# Mutating a nanobody against an endonuclease V domain protein

The target is an endonuclease V domain-containing protein from Rozella allomycis.

Target sequence: MSTVIAGFDTSFTSTKSIAAIVILEYPSFKVLYQNYLVYEQSMEYKAGFLGQKECPKYFSLLNSSPIKPDIIFVDGFGLLHPEKYGSATRLGTTVEIPTIGVAKNLMETVVSVSRDDLKSSQENMVYLPSSSTNEILGVAWRNPPKFSKYIYISIGWGLLLEECIDWTRKCCIHRIPEPIRLADLYSRSIAREIEA

Starting nanobody, numbered sequentially along the chain: DVQLVESGGGLVQPGGSLRLSCAASGDDFSYLDIGWYRQAPGKQRELVATIFNDGITYYADSVKGRFTISRDNAKNTVYLQMNSLRPEDTAVYYCNAINISDPLNPERYWGQGTLVTVSS

Predicted structure:
Amino acid sequence: MSTVIAGFDTSFTSTKSIAAIVILEYPSFKVLYQNYLVYEQSMEYKAGFLGQKECPKYFSLLNSSPIKPDIIFVDGFGLLHPEKYGSATRLGTTVEIPTIGVAKNLMETVVSVSRDDLKSSQENMVYLPSSSTNEILGVAWRNPPKFSKYIYISIGWGLLLEECIDWTRKCCIHRIPEPIRLADLYSRSIAREIEA
Amino acid sequence: DVQLVESGGGLVQPGGSLRLSCAASGDDFSYLDIGWYRQAPGKQRELVATIFNDGITYYADSVKGRFTISRDNAKNTVYLQMNSLRPEDTAVYYCNAINISDPLNPERYWGQGTLVTVSS
């Protein structure tokens, strides 16, 4: 029985944002559907707001999709967020579909593990306790010798953390899980067309 | 425990306007994501608009540009201003709240609904 997986990412031109959805089949990784939308970039940036304006666009893309996914991957954070309400969690709670946040970088102020701690670590998986509550918010994970850089996995909604880890590892042909990687590539291709 | 009271529904001619209100009580309004859903006869309930606890909004494509969602945190109330109404907007409109004080265990609440009829 195959699983239908969505991935979300956003790319940018000098003036526009391009949000993308890619829906694929697991385990084949066949792309079943993709779409995008273009919107004006917001000039307002504040700590803790990064990525939140993308969520309504992901919501619109999902609602336009002829295919309902079983699992959603978002390039961004779930619980690994100052308010434990990253874009992955916001999307998942709203649509009630299991959602996983996978980020390429860590918000160091949110957790008690530093980038230096991770650089010196011999572990391929490092649990990330909240700096304020000591609650586990997510994991840093890598798959050497193939990929030596960590990615940061957190619950969006509707899954246990271990399930988020398992699905992320299953989807990592590359360093970045395929749903997110393909959404990134698609949104970037659109961004290049618009900028030209 | 959150209670939601909708008001403002009614009969209106095509091209007219209505303003729906959803008054929330029983919990901290600052942790509520509040949205409007509608259900036409014989159809599934669909999301119309959402306003998140931080004021970020979403609109379904079918209402974008015609409907405006807003929140008044002092009155614990969310409004849906519906302009340029069309017969296909006819539905029972439901207010929905999601308490996200614990985002992994969100609590969800529904109002009783208010009927909007757009007919000549």
């Amino acid at each position: 029985m195959s699983t239908v997986i969505a991935g979300f990412d956003t790319s940018f031109t000098s003036t526009k944002s391009i949000a993308a959805i890619v829906i694929l089949e697991y385990p084949s990784f066949k792309v079943l559907y993709q779409n995008y939308l273009v919107y004006e970039q917001s000039m307002e940036y504040k700590a803790g707001f990064l990525g939140q304006k993308e969520c309504p666009k992901y919501f619109s893309l999902l609602n336009s999709s002829p295919i309902k996914p079983d699992i959603i991957f978002v390039d961004g954070f779930g619980l690994l967020h100052p308010e434990k309400y990253g874009s992955a969690t916001r999307l998942g709670t709203t649509v009630e579909i299991p959602t996983i946040g996978v980020a390429k970088n860590l918000m160091e102020t949110v957790v008690s593990v530093s980038r230096d701690d991770l650089k010196s670590s011999q572990e391929n998986m490092v649990y990330l306790p909240s700096s304020s509550t000591n609650e586990i918010l997510g994991v840093a994970w890598r798959n050497p010798p193939k990929f030596s850089k960590y990615i940061y996995i957190s619950i969006g909604w509707g899954l246990l953390l271990e399930e988020c880890i398992d699905w992320t590892r299953k989807c990592c042909i590359h360093r970045i899980p395929e749903p997110i990687r393909l959404a990134d590539l698609y949104s970037r291709s659109i961004a290049r067309e618009i900028e030209a | 425990d959150v209670q939601l009271v909708e008001s403002g529904g009614g009969l209106v001619q095509p091209g007219g306007s209505l303003r729906l209100s959803c008054a929330a009580s029983g919990d901290d309004f600052s942790y509520l994501d509040i949205g409007w859903y509608r259900q036409a006869p014989g159809k599934q309930r669909e999301l119309v608009a959402t306003i998140f606890n931080d004021g970020i909004t979403y609109y379904a494509d079918s209402v974008k540009g015609r409907f405006t969602i807003s929140r008044d945190n002092a009155k614990n109330t969310v409004y849906l201003q519906m302009n340029s109404l069309r017969p296909e907007d006819t539905a029972v409109y439901y207010c929905n709240a999601i308490n996200i004080s614990d985002p992994l265990n969100p609590e969800r609440y529904w109002g009783q609904g208010t009927l909007v009829t757009v007919s000549s």

All structures and binding outcomes described here come from computation, not measurement.

## F52S + L104Y

What happens with a smaller side chain in CDR2 and a larger one in CDR3? F52S + L104Y ranks far worse than the starting design, which stays. Originally, binder F52 rests against target R90, and binder L104 against target L79 and I155. The mutant cannot be placed reliably. Serine gives up a broad aromatic face and tyrosine may fit poorly, so either could be responsible.

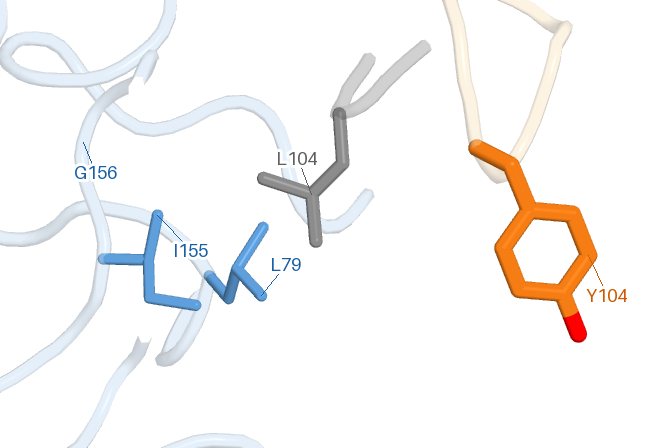
L104Y, overlaid on the earlier pose near target L79 and I155, with the old side chain gray, the new one orange and target residues blue. Only one of the repeated predictions is pictured each time, with dashes for its possible hydrogen bonds; the discussion ignores those that don't recur across predictions.

## Y58W + L104R

How do a larger ring in CDR2 and a positive charge in CDR3 fare? Y58W + L104R is expected to enhance affinity and becomes the best design so far.

Binder Y58 lay against target F59 and S60 and hydrogen-bonded to N63. Tryptophan covers P56, F59 and N63 on that helix and bonds to S60. Binder R104 keeps leucine's contact with target L79 and loses I155, but adds a salt bridge to E135 and a hydrogen bond to the I136 backbone. Arginine plausibly suits a site with both greasy and acidic parts, though neither mutation is tested alone.

Elsewhere, binder N53, I98 and R108 gain contacts with target R90, T93 and T94, respectively.

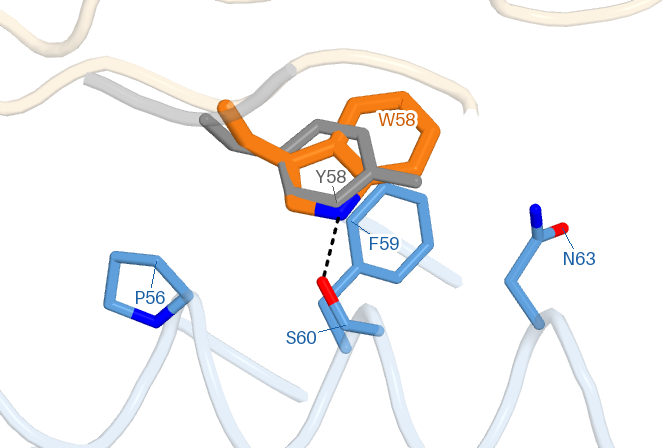
Y58W beside target P56, F59, S60 and N63.

## D33S + W58Y

What if CDR1 trades an acid for serine while position 58 returns to tyrosine? D33S + W58Y ranks much worse and is dropped. Binder D33 had hydrogen-bonded to target Y85, and W58 had covered the helix around target F59. With no dependable placement for the mutant, it is unclear what becomes of either contact.

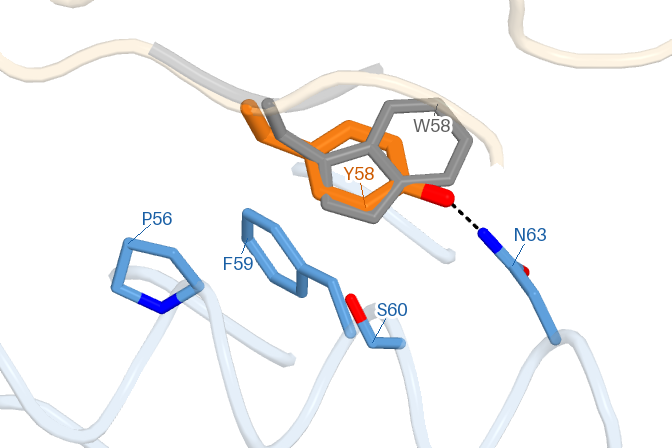
W58Y with target P56, F59, S60 and N63.

## F52Y + N53Y

What do adjacent tyrosines do in CDR2? F52Y + N53Y ranks about the same, leaving the best design so far unchanged. Binder Y52 preserves the ring contact with target R90 and adds a hydrogen bond to T94. Binder Y53 gives up asparagine's bond to target R90, instead bonding to E83 and leaning on E83 and Y85. These gains and losses may cancel.

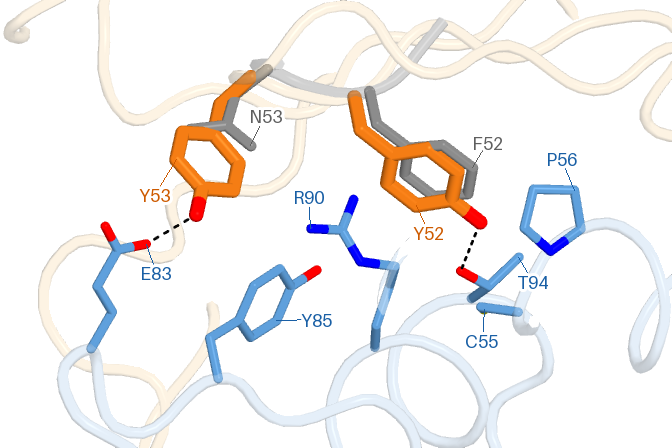
F52Y + N53Y among target E83, Y85, R90 and T94.

## I56Y + R104G + P106R + R108H

How does the design respond to a new CDR2 ring and a remodelled CDR3? I56Y + R104G + P106R + R108H is expected to reduce affinity sharply and is discarded.

Before, binder I56 met target Q52, K53 and P56, and binder P106 met target T93 and W157. Binder R108 paired with target E96 and bonded to the backbone of T93 and T94. The mutant's position is uncertain. Losing the arginines at both 104 and 108 is one plausible cause.

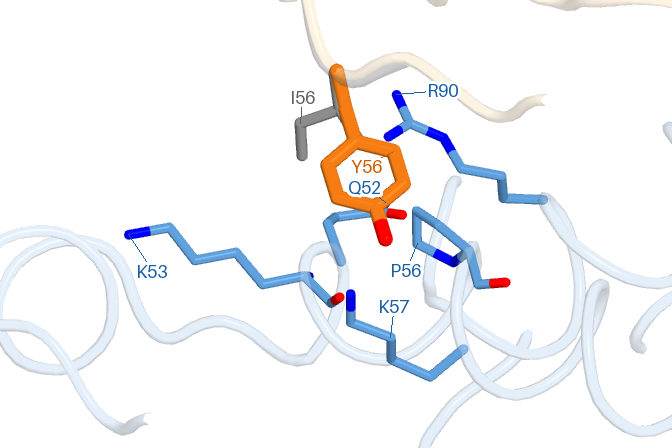
I56Y, overlaid on the earlier pose near target Q52, K53 and P56.

## D33S + N53H + T57I + W58Y

What if D33S and W58Y come with two further CDR2 mutations, N53H and T57I? This mutant ranks better and takes over as the best design so far.

Binder S33 loses the hydrogen bond to target Y85 and only grazes it, while binder H53 leaves target R90 to lie against Y85. Binder I57, like threonine, just brushes target P56. Binder Y58 rests on target P56 and F59 and bonds to N63 in place of S60. Binder F52 picks up target F59, while binder L47, I98 and P103 lose contacts with target F59, T93 and Y85, respectively.

Since D33S + W58Y alone ranked much worse, N53H, T57I or both make the difference. Perhaps histidine's ring compensates at target Y85.

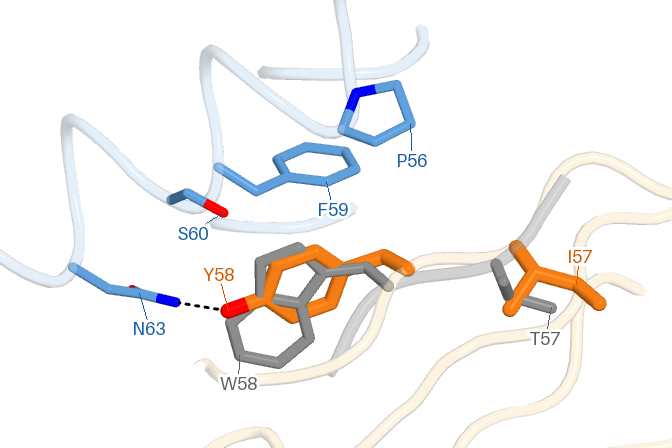
W58Y and T57I alongside target P56, F59, S60 and N63.

## P103S + R108N

What comes of two small polar residues in CDR3? P103S + R108N ranks far worse and is not kept. Binder P103 had touched target K84, and R108 had held target E96 and the nearby backbone. No clear binding arrangement emerges. Serine may loosen the loop, while asparagine lacks arginine's reach and charge.

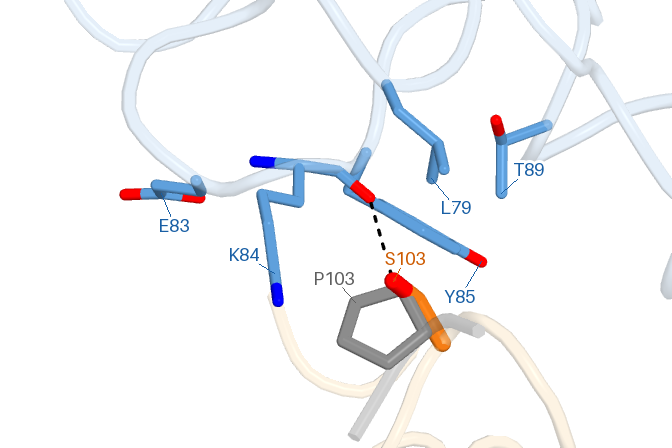
P103S near target K84 and Y85.

## D102N + N105Y

How does CDR3 take the removal of an acid and the addition of a ring? D102N + N105Y is expected to enhance affinity, making it the best design so far. Neither binder position touches the target consistently, before or after, so contacts do not explain the gain. Loop shape or overall charge might contribute.

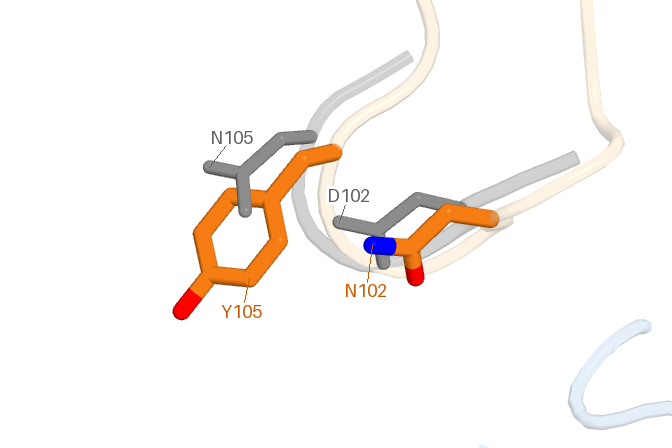
D102N + N105Y, with no target residue close enough to be drawn.

## F52W + D54W

What is the effect of two tryptophans in CDR2? F52W + D54W ranks much worse and is set aside. Binder F52 had contacted target F59 and R90, while binder D54 formed a salt bridge with that same arginine. The mutant has no trustworthy placement. Tryptophan cannot supply the negative charge, and two may crowd the site.

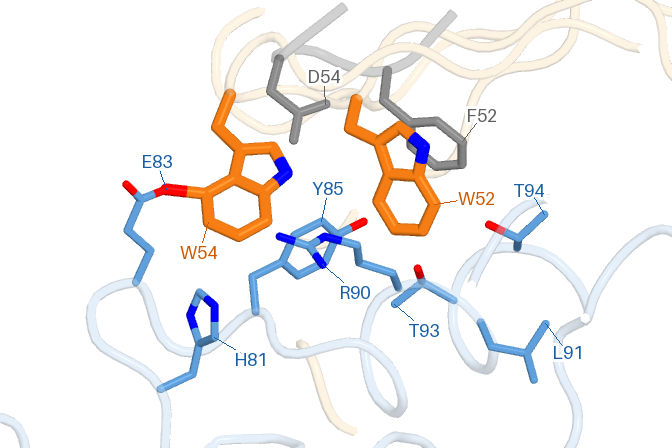
F52W + D54W around target Y85, R90 and T94.

## S33N + I57K + Y58F + R104N

What follows from mutating all three CDRs with S33N + I57K + Y58F + R104N? Affinity is expected to fall steeply, so the best design so far stands.

Binder N33 gains a hydrogen bond to target Y85, and binder K57 still only skims target P56. Binder F58 rests on target F59 and S60 but has no hydroxyl for N63. Binder N104 bonds to target K84, abandoning L79, E135 and I136. The new hydrogen bonds apparently cannot offset those losses.

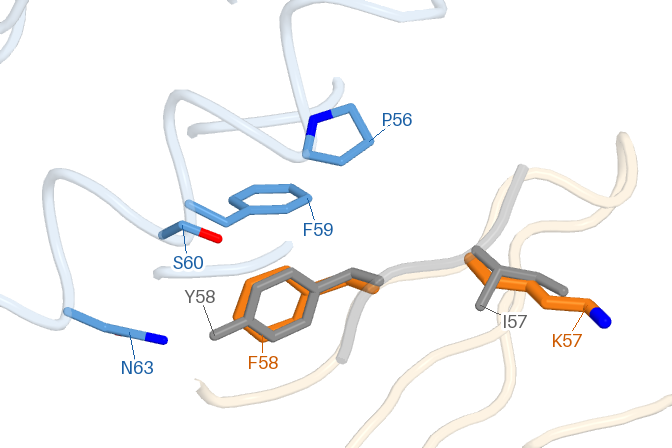
Y58F and I57K beside target P56, F59, S60 and N63.

## I56L + Y58W + Y59E + R108G

How do three CDR2 substitutions fare with a glycine in CDR3? I56L + Y58W + Y59E + R108G ranks far worse and is dropped.

Binder L56 keeps target P56 but swaps Q52 for R90, and binder W58 resumes its earlier helix contacts. Binder E59 loses tyrosine's faint touch on target S60. Binder G108 retains none of arginine's links to target T93, T94 and E96. That loss is the leading suspect, especially as W58 was accommodated before.

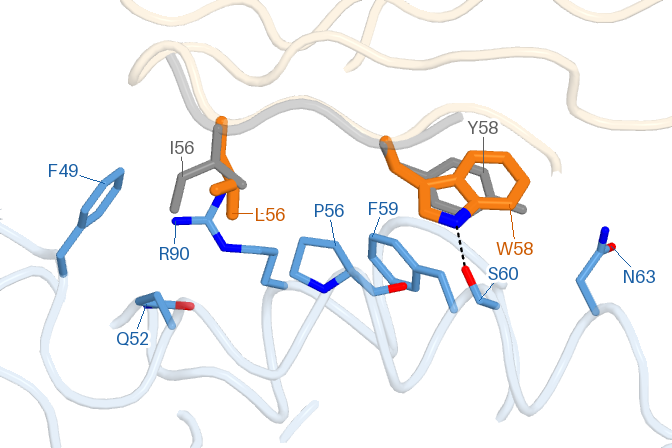
Y58W and I56L with target Q52, P56, F59, N63 and R90.

## S33D + H53N + S101K + E107K

What if positions 33 and 53 revert while CDR3 gains two lysines? S33D + H53N + S101K + E107K leaves predicted affinity about level and is not adopted.

Binder D33 bonds to target Y85 again, and N53 moves from that ring back to target R90. Binder I56 and I98 regain target K53 and T93, respectively. Positions 101 and 107 have no lasting target contact in either form. The two arrangements around target Y85 may be comparable, though the lysines could mask a difference.

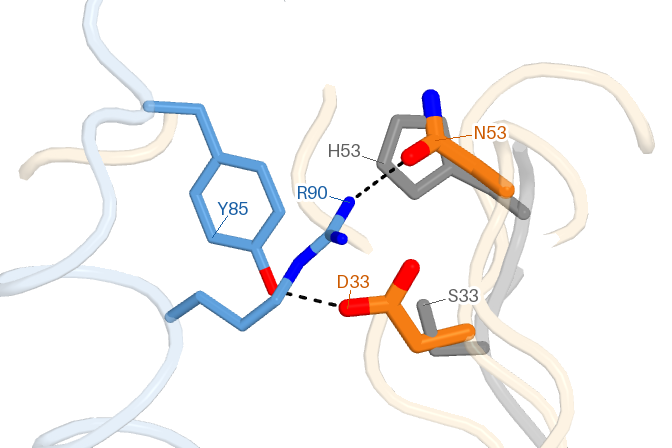
H53N and S33D near target Y85 and R90.

## D54E + I100H

What do a longer CDR2 acid and a CDR3 histidine bring? D54E + I100H is expected to reduce affinity greatly and is discarded. Binder D54 had paired with target R90, and binder I100 had nestled against target Y85. The mutant's docking is unresolved. Glutamate keeps the charge, so its extra length or histidine's different shape and polarity may be at fault.

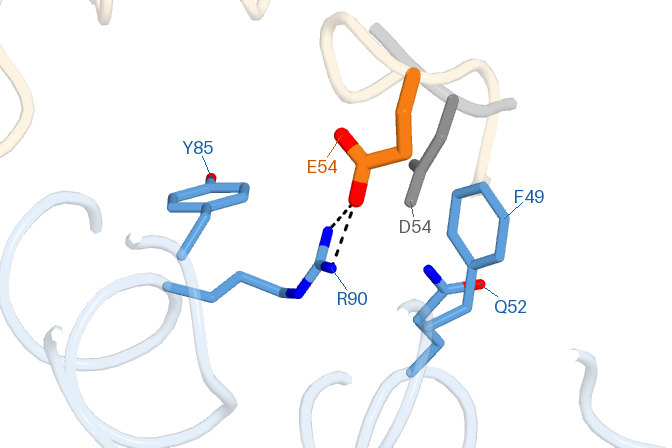
D54E near target Q52, Y85 and R90.

## D54W + I98N

How does tryptophan at CDR2 position 54 behave alongside asparagine in CDR3? D54W + I98N ranks far worse and is not carried forward. The mutant cannot be positioned with confidence. Binder I98 had only grazed target T93 and T94, so losing the salt bridge to target R90 seems the likelier cause, though I98 could also support its own loop.

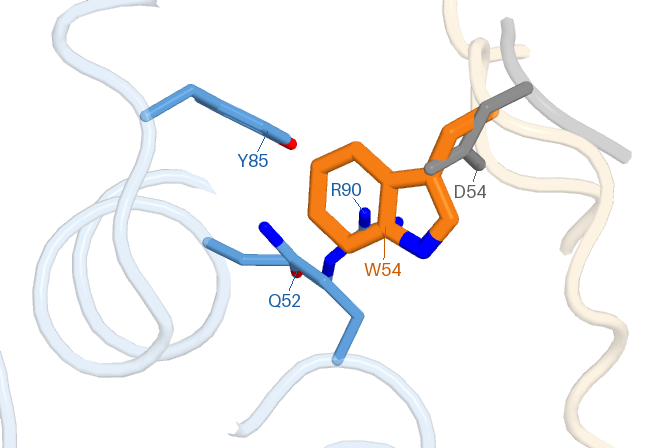
D54W, overlaid on the earlier pose near target Q52, Y85 and R90.

## I57P + R108E

What about a proline in CDR2 and a charge reversal in CDR3? I57P + R108E ranks much worse, and the best design so far remains. No reliable placement is found. Glutamate would face target E96 with a like charge where binder R108 formed a salt bridge. Binder I57 had scarcely reached target P56, but proline could distort the backbone.

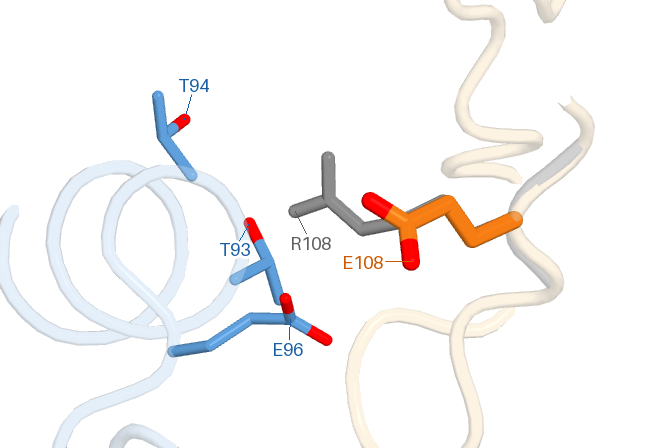
R108E, overlaid on the earlier pose near target T93, T94 and E96.

## Y58F + I100L + P103K + R104K

How do three conservative swaps and a proline-to-lysine change add up? Y58F + I100L + P103K + R104K is expected to reduce affinity markedly and is dropped.

Where this mutant sits is uncertain. Binder F58 cannot hydrogen-bond to target N63. Replacing binder I100 and P103 reshapes the surface that met target Y85 and K84. Binder K104 keeps its charge but may not reach both target E135 and the I136 backbone as arginine did.

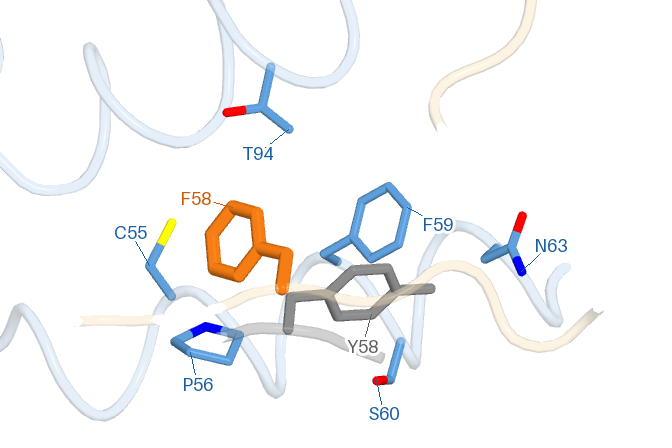
Y58F beside target P56, F59 and N63.

## F52V + D54H + Y59R + I100L

What results from three CDR2 mutations plus leucine in CDR3? F52V + D54H + Y59R + I100L ranks far worse and is set aside. The model offers no dependable arrangement. Binder Y59 had only brushed target S60, and I100 had met target Y85. More conspicuously, target R90 loses both the ring of binder F52 and the charge of D54, which may explain the drop.

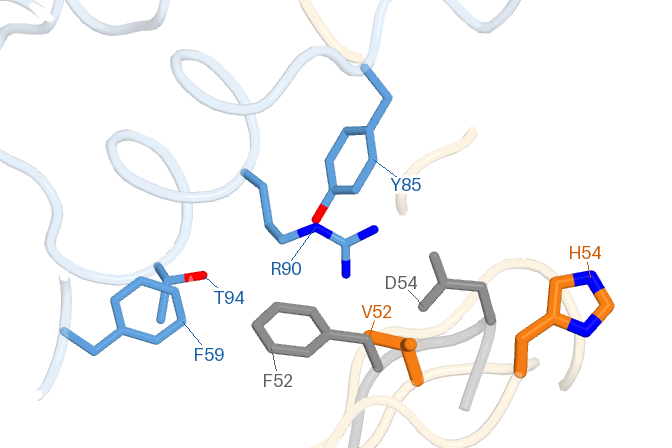
F52V and D54H, overlaid on the earlier pose near target F59, Y85, R90 and T94.

## F52Y + R104H

What happens with tyrosine in CDR2 and histidine in CDR3? F52Y + R104H is expected to reduce affinity substantially and is not kept. Binder Y52 stays against target R90 and bonds to T94, but loses F59. Binder H104 retains only target L79, giving up E135 and I136. Because F52Y appeared earlier in a mutant that ranked level, the shorter, mostly uncharged histidine is the likelier cause.

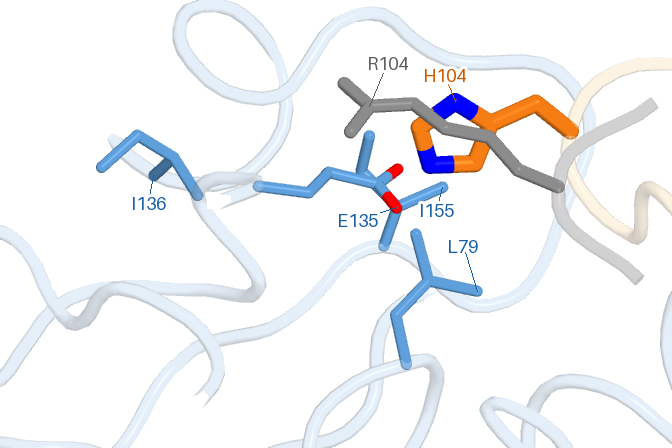
R104H near target L79, E135 and I136.

## What this target wants from a binder

The overall best design carries D33S + N53H + T57I + D102N + L104R + N105Y and ranks far better than the start, with a confidently predicted interface.

Final sequence: DVQLVESGGGLVQPGGSLRLSCAASGDDFSYLSIGWYRQAPGKQRELVATIFHDGIIYYADSVKGRFTISRDNAKNTVYLQMNSLRPEDTAVYYCNAINISNPRYPERYWGQGTLVTVSS

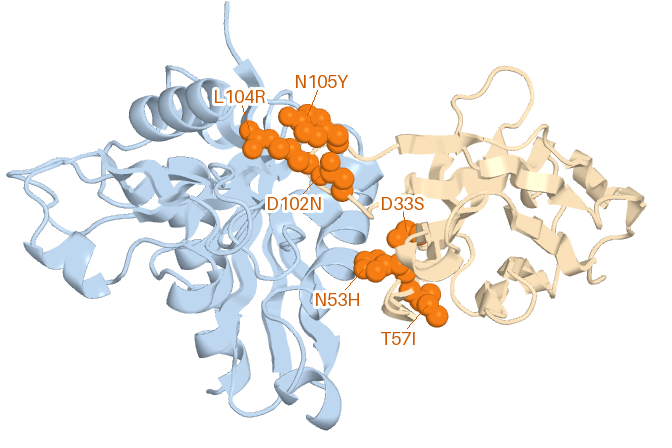
The final complex, with the target pale blue, the binder pale orange and side chains that differ from the start as orange spheres.

In CDR3, the predictions favor two arginines. Binder R104 lies along target L79 and reaches E135 and the I136 backbone, while binder R108 pairs with target E96 and bonds to the T93 and T94 backbone. Between and beside them, compact nonpolar residues appear suitable: binder I100 and P103 at target Y85, and binder P106 at target T93.

In CDR2, they favor a phenyl ring at binder 52 and aspartate at 54, both meeting target R90. Binder I56 covers target Q52 and P56, and position 58 suits a hydrogen-bonding aromatic, tyrosine or tryptophan, against the helix bearing target F59. Binder H53 adds a ring at target Y85, although positions 33 and 53 accept alternatives depending on their neighbors.

The predictions argue against replacing either arginine, D54 or I100, even with similar residues, and against shrinking F52 or using phenylalanine at 58. Every mutant with such a change ranked far worse, but each carried several mutations, so these preferences remain inferences.